Side-chain swaps in an antibody Fv against an archaeal Trm112 family protein

The target was a Trm112 family protein from a Nitrosopumilales archaeon, possibly just one domain of it: MRRSMLDILACPIDKYYPLELIEIDTAEDKIIKENVIKEGILFCSQCSRFYPIIEEIPVMLPDELRDKEKDIQFLQKWQEKIPSKIIKNGNPWHL

The starting design was an antibody Fv: VH: EVHLQQSGPELVKPGASVKMSCKTSGYTSTTYRIHWMKQSHGKSLEWIGGILSNIGDTTYNQKFKVRATLTVGRSSSTAYMDLRSLTSEDSAVYYCVRILNIKGGLKVVWGAGTTVTVSS VL: DIVLTQSPGSLTVSLGQRATISCRASESLLISSTNYLHWYQQKPGQSPKLLIYRASKLAFGIPARFNGSGSGTDFALTINPVEADDVATYFCQQNLLLKWTFGGGTKLEIK

Here is the predicted structure of the unmutated complex.
């Protein structure tokens, strides 16, 4: 995900804007001269929902389309970099 | 080549407090969690808590939450643990630990430990 | 809390023999296809050293004679063949939840 995408992304559940970006793995794209978020989290401060960014693609889905096991696995994988407001108290689920 | 340098040994009296440090050196990531462990002589390890390096976000083992305080000095890349109201049961080696997700696996970096001796 | 129970508490083997240490968790450590159980070696006066991560994966620089197995609640560390340098205490550890827990340890000795 390009960082500039934050300017247009809102929470798919409550429409809150702007979302908070948690950067986990970032690389510079030398062609566009912009940092690209390879792994990260978009977090809604209003409803406390988190949305993983996986292989540059944000998972901006409603709860019923989310994969709980994949989301928990993502939190486990990156627990050393993710704030406790997400790890312990994030929605729709947490560790 | 990440290294964790812990502060030297502490000899204290019952009821006192101790503050120990854990400095990260070598390659530095912007965000990582420092974990703290207690190991009494000849015993297993107990997890005390963890702290996120950038914002000081903390998680505690409930057993230690009343007496332990984790903090960070972001500019110095140093994590601290303040342990209060010490008894002889707190005599132990205290480790700081960091987990790295690297290409090809997982790496765990341990400090050398800080020995705390509580003498009556 | 997730309790990890190791057995045996101590183990004596001959050089070149096989050593097996078990770790049982009070709750499943499996999420999707990943087990969040790890094995450490600790020699006297030293910090623990990671041997096996995620039940079965060798840590960097660890010889292939160390092998991790098991899933869910039942795990084993196998050392085959046992060498003199393996005299140490071995711990299993879980990080499925934010709170880490460790097994009680197994002391390996050579007769």
């Amino acid at each position: 995900m390009r960082r500039s995408m934050l300017d247009i992304l809102a929470c798919p559940i409550d429409k809150y804007y702007p979302l908070e970006l948690i950067e986990i793995d970032t690389a510079e794209d030398k062609i566009i001269k912009e940092n690209v978020i390879k792994e990260g989290i978009l977090f809604c401060s209003q409803c406390s929902r988190f949305y993983p960014i996986i292989e540059e693609i944000p998972v901006m889905l409603p709860d019923e389309l989310r994969d709980k096991e994949k989301d928990i696995q993502f939190l486990q994988k990156w627990q050393e970099k993710i704030p406790s407001k997400i790890i312990k108290n994030g929605n729709p689920w947490h560790l | 080549e990440v290294h964790l340098q812990q502060s030297g040994p502490e000899l204290v009296k019952p009821g006192a407090s101790v503050k120990m440090s854990c400095k990260t050196s070598g390659y530095t990531s912007t965000t990582y969690r420092i974990h703290w462990m207690k190991q009494s002589h000849g015993k297993s390890l107990e997890w005390i808590g963890g702290i996120l390096s950038n914002i000081g976000d903390t998680t505690y083992n409930q057993k230690f939450k009343v007496r332990a305080t984790l903090t960070v000095g972001r500019s110095s890349s140093t994590a601290y643990m303040d342990l209060r109201s010490l008894t002889s049961e707190d005599s132990a080696v205290y480790y700081c630990v960091r987990i790295l997700n690297i290409k090809g696996g997982l790496k765990v970096v341990w400090g050398a430990g800080t020995t705390v001796t509580v003498s009556s | 809390d997730i309790v990890l129970t190791q057995s045996p508490g101590s183990l004596t083997v001959s050089l070149g023999q096989r050593a097996t240490i078990s770790c049982r968790a009070s709750e499943s450590l499996l999420i999707s296809s990943t087990n969040y159980l790890h094995w450490y070696q600790q020699k006297p006066g030293q910090s623990p050293k990671l041997l096996i991560y995620r039940a079965s994966k060798l840590a960097f620089g660890i010889p292939a004679r160390f092998n991790g197995s098991g899933s869910g609640t039942d795990f084993a560390l196998t050392i085959n063949p046992v060498e003199a340098d393996d005299v140490a205490t071995y711990f299993c550890q879980q990080n499925l939840l934010l709170k880490w827990t460790f097994g009680g340890g197994t002391k390996l000795e050579i007769k």

The site spanned target residues Glu69 to Leu95, with the Gln79 to Pro83 loop lying between helical stretches. The heavy chain mainly held that loop and Ser84, while the light chain met the flanking helices. H: and L: mark the antibody's heavy and light chains, target residues have no prefix, and each chain is numbered sequentially. All structures and effects on binding came from computation, and none was measured. Each mutant was built on the best design so far and compared with it.

Phenylalanine in place of L:Leu96 left predicted affinity unchanged. The leucine's backbone had hydrogen-bonded to Gln76, whereas the ring only grazed it, and L:Leu98 slipped off Lys88. The extra bulk found no use, and the swap was dropped.

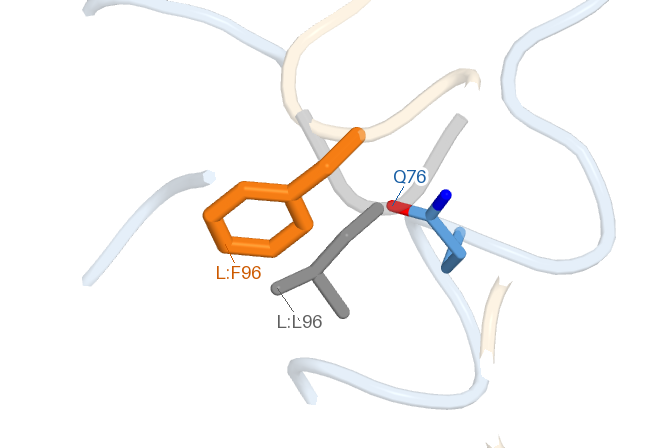
Phenylalanine in place of L:Leu96 near Gln76, with the old side chain gray, the new one orange and target residues blue. These views use one predicted model apiece and draw its polar contacts as dashes; only those that persist from model to model count as bonds in the text.

With asparagine in place of H:Asp57, the Fv was predicted to bind far worse. The CDR-H2 aspartate had packed against Ser84 and hydrogen-bonded to its side chain and backbone. The mutant gave no reliable pose. Since the amide is about the same size, the charged carboxylate probably mattered as an acceptor.

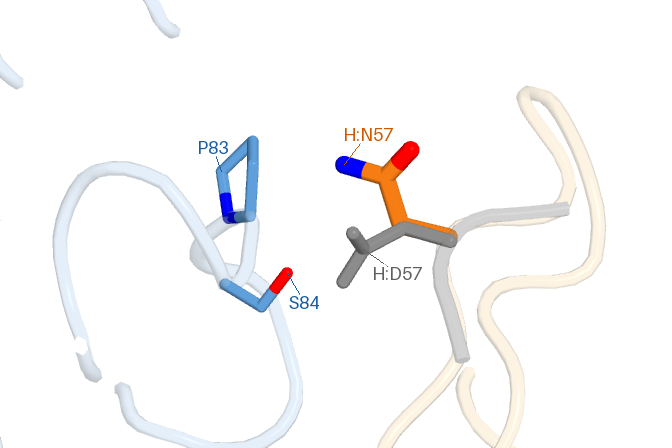
Asparagine in place of H:Asp57, laid onto the earlier pose beside Pro83 and Ser84.

Valine in place of H:Ser29, together with proline in place of L:Leu98, made no real difference to the modelled interaction. The serine's hydrogen bond to Lys81 disappeared, while proline kept the packing on Ile87 and traded Lys88 for Leu95. Neither swap was kept.

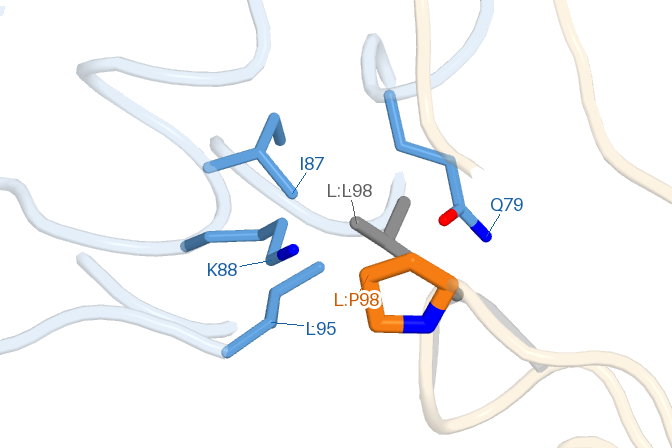
Proline in place of L:Leu98, with Gln79, Ile87, Lys88 and Leu95.

Valine in place of L:Ser32 and phenylalanine in place of L:Tyr36 were computed to be neutral as a pair. The serine had only skimmed Glu69 and Gln73, while valine packed against Glu69 and Ile72. Phenylalanine lay on Gln76 as tyrosine had. L:Leu98 reached Ser84, but H:His35 lost its packing on Glu80, and the starting design stayed.

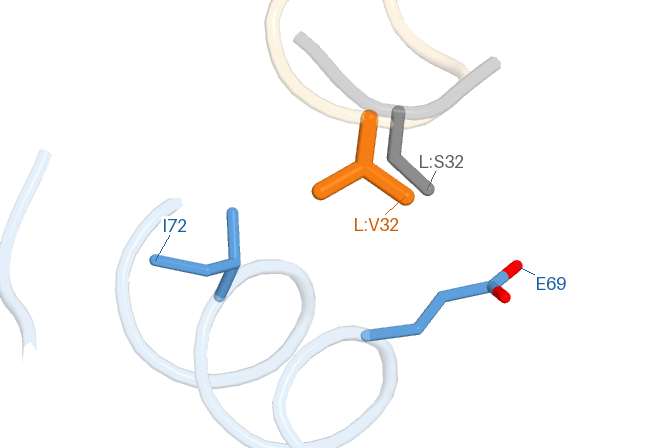
Valine in place of L:Ser32 near Glu69 and Ile72, with the old binder laid onto the new pose.

When valine in place of H:Thr31 accompanied valine in place of L:Ser32, predicted affinity rose. H:Val31 packed on Lys81 just as threonine had, and L:Val32 merely brushed Gln73. Both swaps made the surface less polar, but the contacts did not explain the gain. Both were carried forward.

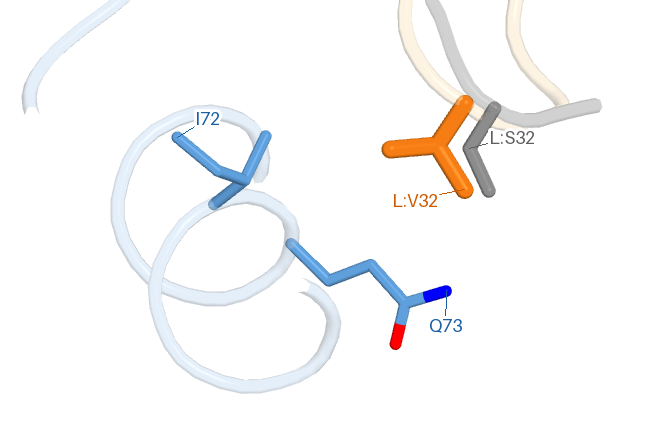
Valine in place of L:Ser32 near Ile72 and Gln73, with the old binder laid onto the new pose.

Alanine in place of H:Val31 plus lysine in place of H:Arg33 was computed to be strongly unfavorable. Valine had rested on Lys81, and arginine had packed on Glu80 and bonded to the backbone of Glu80 and Ile82. No dependable pose emerged. Lysine lacks arginine's broad array of donors and alanine offers little surface, so either could have been responsible.

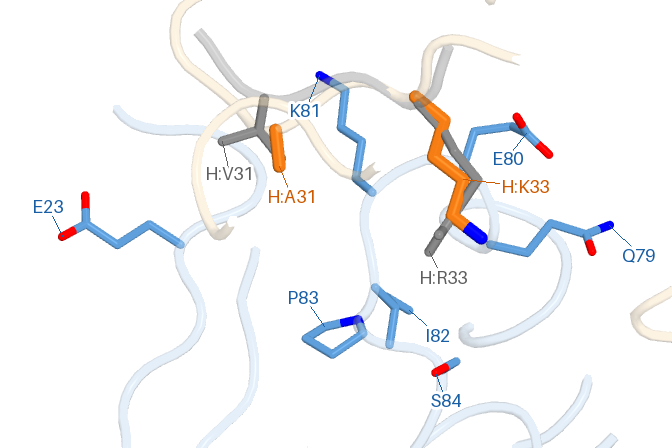
Lysine in place of H:Arg33 and alanine in place of H:Val31, laid onto the earlier pose beside Gln79 to Ser84.

Aspartate in place of H:Leu100 and threonine in place of L:Tyr36 strengthened the modelled interaction. In CDR-H3, leucine had made no stable contact, whereas aspartate came just within reach of the positively charged Lys81. Threonine gave up tyrosine's hydrogen bond to Gln76 but still packed there, joined by L:Thr34, while H:Ile99 eased off Glu80. This became the best design so far.

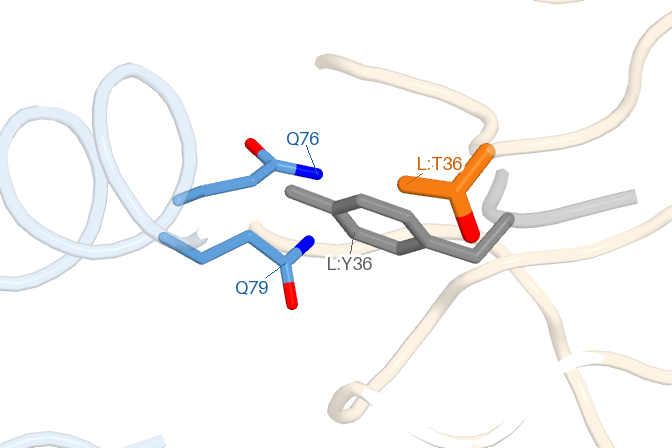
Threonine in place of L:Tyr36, with Gln76 and Gln79.

Putting leucine back in place of H:Asp100 lowered predicted affinity. The light touch on Lys81 vanished, as did the L:Thr36 packing on Gln76 and the L:Asn95 backbone bond to Gln79, although H:Ile99 regained Glu80. This reversal isolated a contribution from the aspartate, plausibly electrostatic attraction to Lys81, and the aspartate stayed.

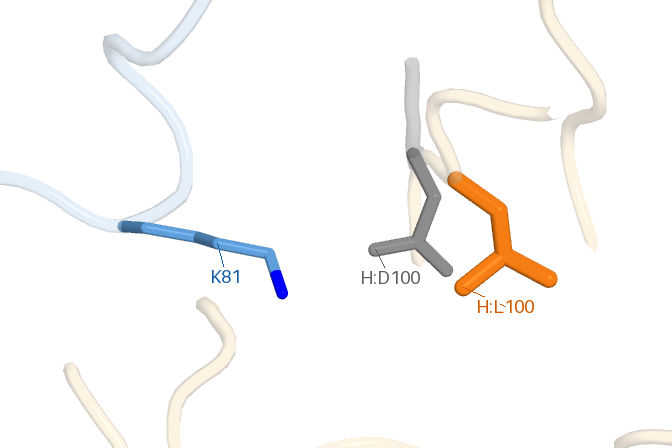
Leucine in place of H:Asp100, near Lys81.

Arginine in place of H:Ile99 with glutamate in place of L:Thr34 was expected neither to help nor to hurt. Where isoleucine had hardly met Glu80, arginine packed and formed a salt bridge, and H:Arg33 gained one too. However, glutamate and L:Thr36 loosened from Gln76, H:His35 stopped packing on Glu80, and L:Asn95 lost its bond to Gln79. Gains and losses may have cancelled, and the pair was set aside.

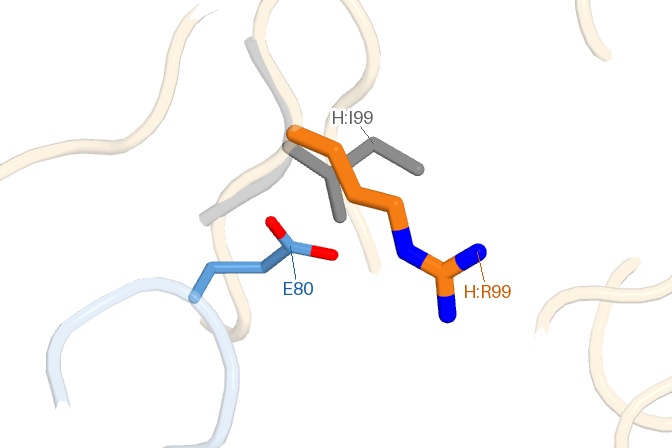
Arginine in place of H:Ile99, beside Glu80.

A mutant with histidine in place of both H:Tyr32 and H:Thr59 was predicted to bind worse. H:His32 stayed as marginal to Glu80 as tyrosine had been. H:His59 packed on Lys88, which threonine had only approached, but nearby H:Asp57 lost its packing on Ser84, perhaps through crowding. Light-chain contacts with Gln76 and Gln79 also lapsed.

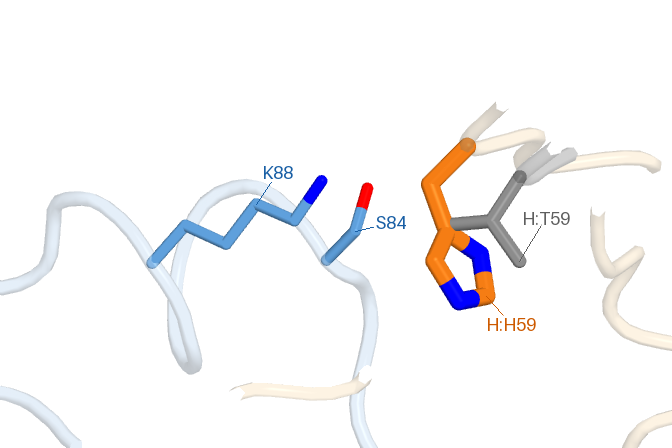
Histidine in place of H:Thr59, with Ser84 and Lys88.

With alanine in place of H:Ser29 and threonine in place of L:Leu98, predicted affinity fell sharply. The CDR-L3 leucine had by now spread across Gln79, Ser84 and Ile87, with a backbone bond to Gln79, while threonine packed only on Ile87 and Lys88. Lys81 lost its hydrogen bonds to H:Ser29 and the H:Val31 backbone. Losing the serine had been tolerated alongside proline, which cast suspicion on the more polar threonine without isolating it.

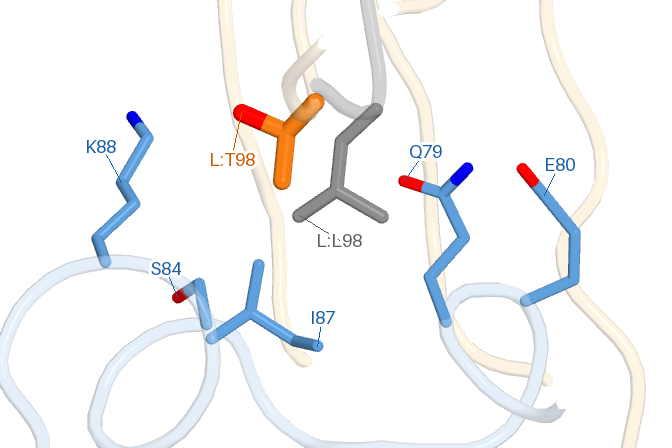
Threonine in place of L:Leu98, with Gln79, Ser84, Ile87 and Lys88.

Histidine in place of H:Tyr32, this time with asparagine in place of L:Leu98, made the modelled interaction much weaker. Histidine again only skirted Glu80. Asparagine kept the backbone bond to Gln79 but none of leucine's packing, and the H:Val31 bond to Lys81 went. The patch around Ile87 seemed to prefer a nonpolar partner, although the histidine may have shared the blame.

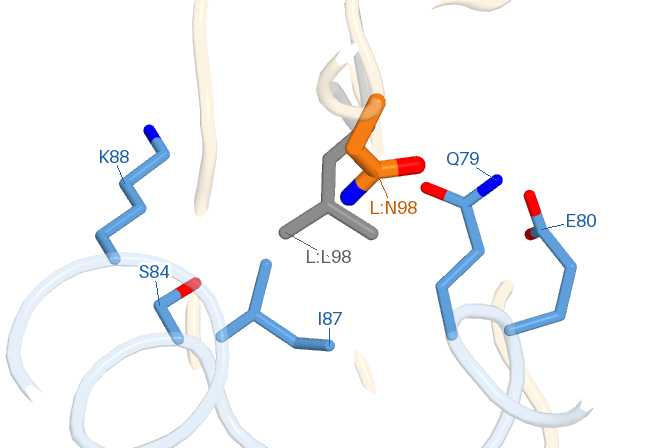
Asparagine in place of L:Leu98, with Gln79, Ser84, Ile87 and Lys88.

Returning threonine in place of H:Val31 held predicted affinity level. These similarly shaped residues both packed on Lys81 and bonded to it through their backbone. Valine was retained, though in this background it showed no clear advantage.

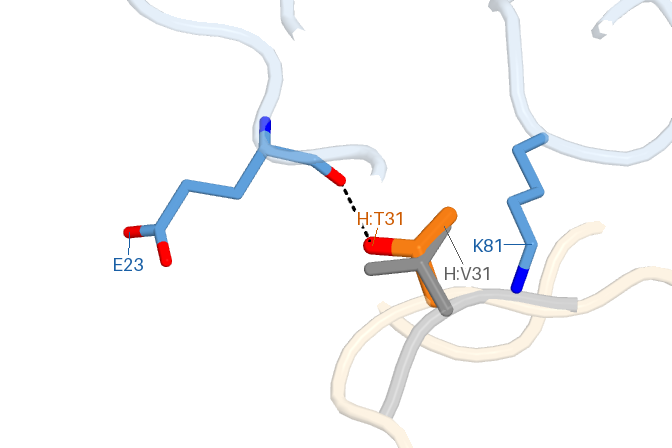
Threonine in place of H:Val31, with Glu23 and Lys81.

Tyrosine in place of H:Val31 was expected to hurt. The ring packed on Ile22 and abandoned Lys81, which also lost its hydrogen bond from H:Ser29. New packing by H:Ile99 on Glu80 and H:Asn101 on Trp78 did not compensate. Tyrosine was probably too large for the space beside the lysine.

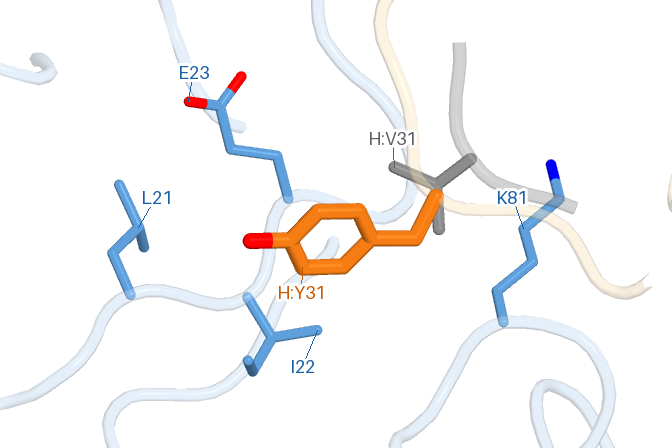
Tyrosine in place of H:Val31, with Leu21, Ile22, Glu23 and Lys81.

Threonine in place of H:Ile55 and isoleucine in place of L:Leu96 left the modelled interaction much as it was. Threonine gave up the packing on Pro83, and isoleucine lost leucine's faint contacts with Gln79 and Leu95. Both positions appeared tolerant, but the pair was not adopted.

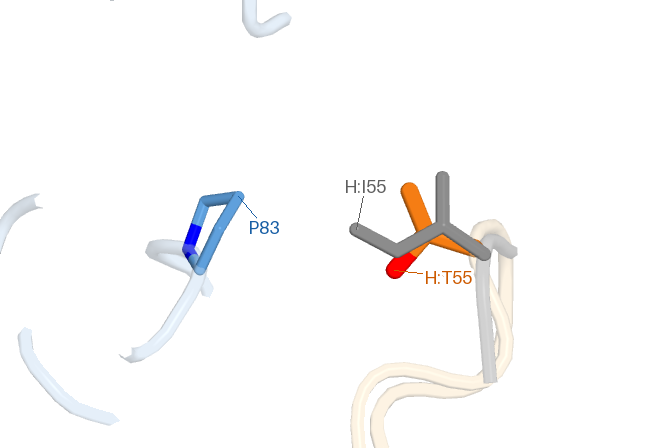
Threonine in place of H:Ile55, near Pro83.

Serine in place of L:Leu97 was computed to be favorable. Leucine had packed on the target's Leu95, whereas serine sat lightly against Gln79, Ile87 and Leu95, and L:Thr34 came off Gln76. The contacts offered no direct explanation, though a smaller side chain may have let CDR-L3 settle more comfortably. The swap was carried forward.

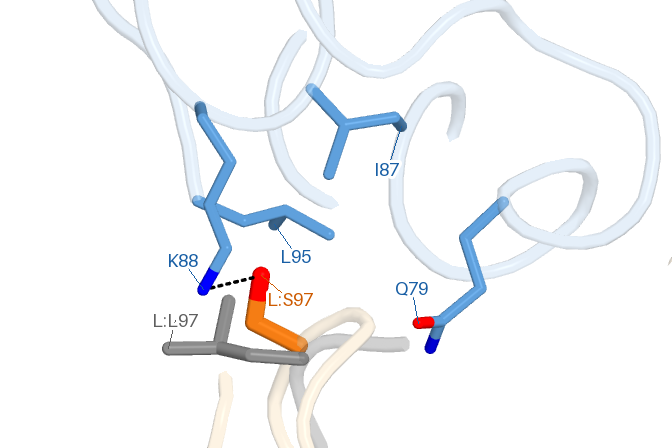
Serine in place of L:Leu97, with Gln79, Ile87, Lys88 and Leu95.

Threonine in place of H:Val31 combined with phenylalanine in place of L:Ser97 was predicted to bind worse. Threonine preserved the Lys81 contacts. Phenylalanine restored packing on Leu95, and the light chain gained contacts with Ile72, Gln73 and Gln76, to no benefit. Since threonine alone had been neutral earlier, renewed bulk at L:97 was the likelier cause.

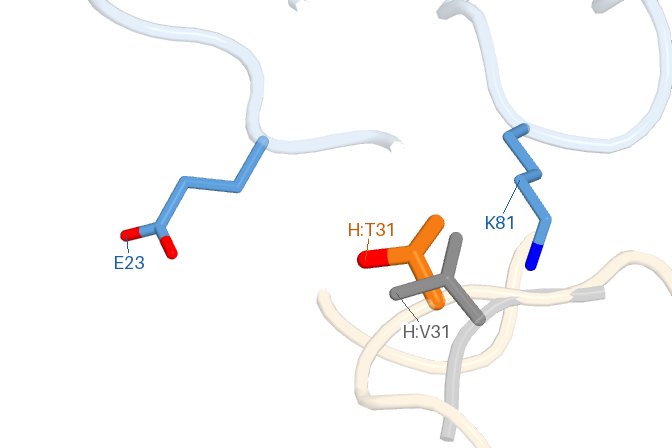
Threonine in place of H:Val31, with Glu23 and Lys81.

Leucine in place of H:Asp57 was computed to be highly unfavorable. Aspartate had packed on Pro83 and Ser84 and hydrogen-bonded to the serine, which a leucine side chain cannot do. As with asparagine, no trustworthy pose was found, again pointing to the carboxylate.

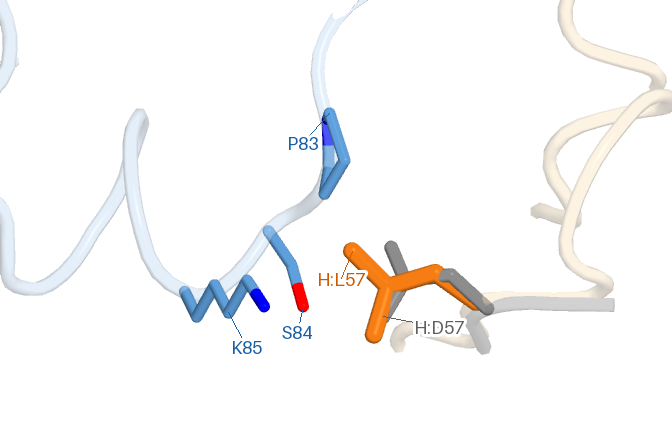
Leucine in place of H:Asp57, laid onto the earlier pose beside Pro83, Ser84 and Lys85.

The best design overall carried H:Val31, H:Asp100, L:Val32, L:Thr36 and L:Ser97. It had a confidently modelled interface and was predicted to bind far better than the start.

Its sequence was: VH: EVHLQQSGPELVKPGASVKMSCKTSGYTSTVYRIHWMKQSHGKSLEWIGGILSNIGDTTYNQKFKVRATLTVGRSSSTAYMDLRSLTSEDSAVYYCVRIDNIKGGLKVVWGAGTTVTVSS VL: DIVLTQSPGSLTVSLGQRATISCRASESLLIVSTNTLHWYQQKPGQSPKLLIYRASKLAFGIPARFNGSGSGTDFALTINPVEADDVATYFCQQNLSLKWTFGGGTKLEIK

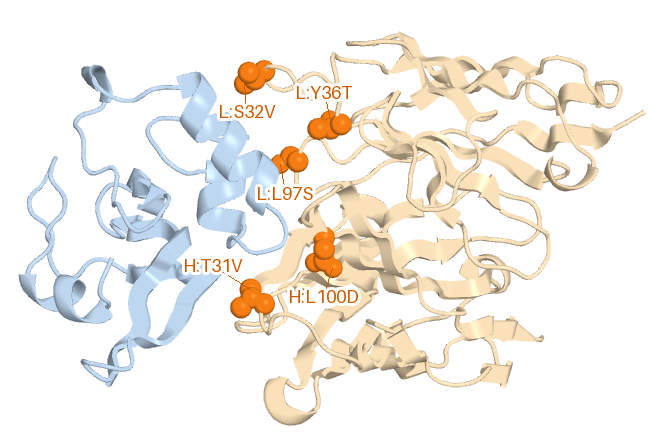
The final complex, with the target pale blue, the binder pale orange and side chains that differ from the start as orange spheres.

For this target, the predictions favored a polar grip on Gln79 to Ser84 with nonpolar packing alongside. Ser84 called for aspartate at H:57. H:Arg33 and H:His35 held Glu80 and the adjoining backbone, although neither was tested alone. Lys81 was best served by a compact, branched valine or threonine at H:31 and by aspartate at H:100. On the light chain, the predictions favored small serine at L:97 and, less certainly, a nonpolar residue at L:98 against Ile87. L:Val32 and L:Thr36 packed against the helix running from Glu69 to Gln76, but their separate contributions remained unresolved.

The predictions argued against replacing H:Asp57, against bulk at H:31 or L:97 and, from paired swaps only, against polar residues at L:98, histidine at H:32, and shortening H:31 and H:33 together. Added contacts, even salt bridges, did not by themselves raise predicted affinity.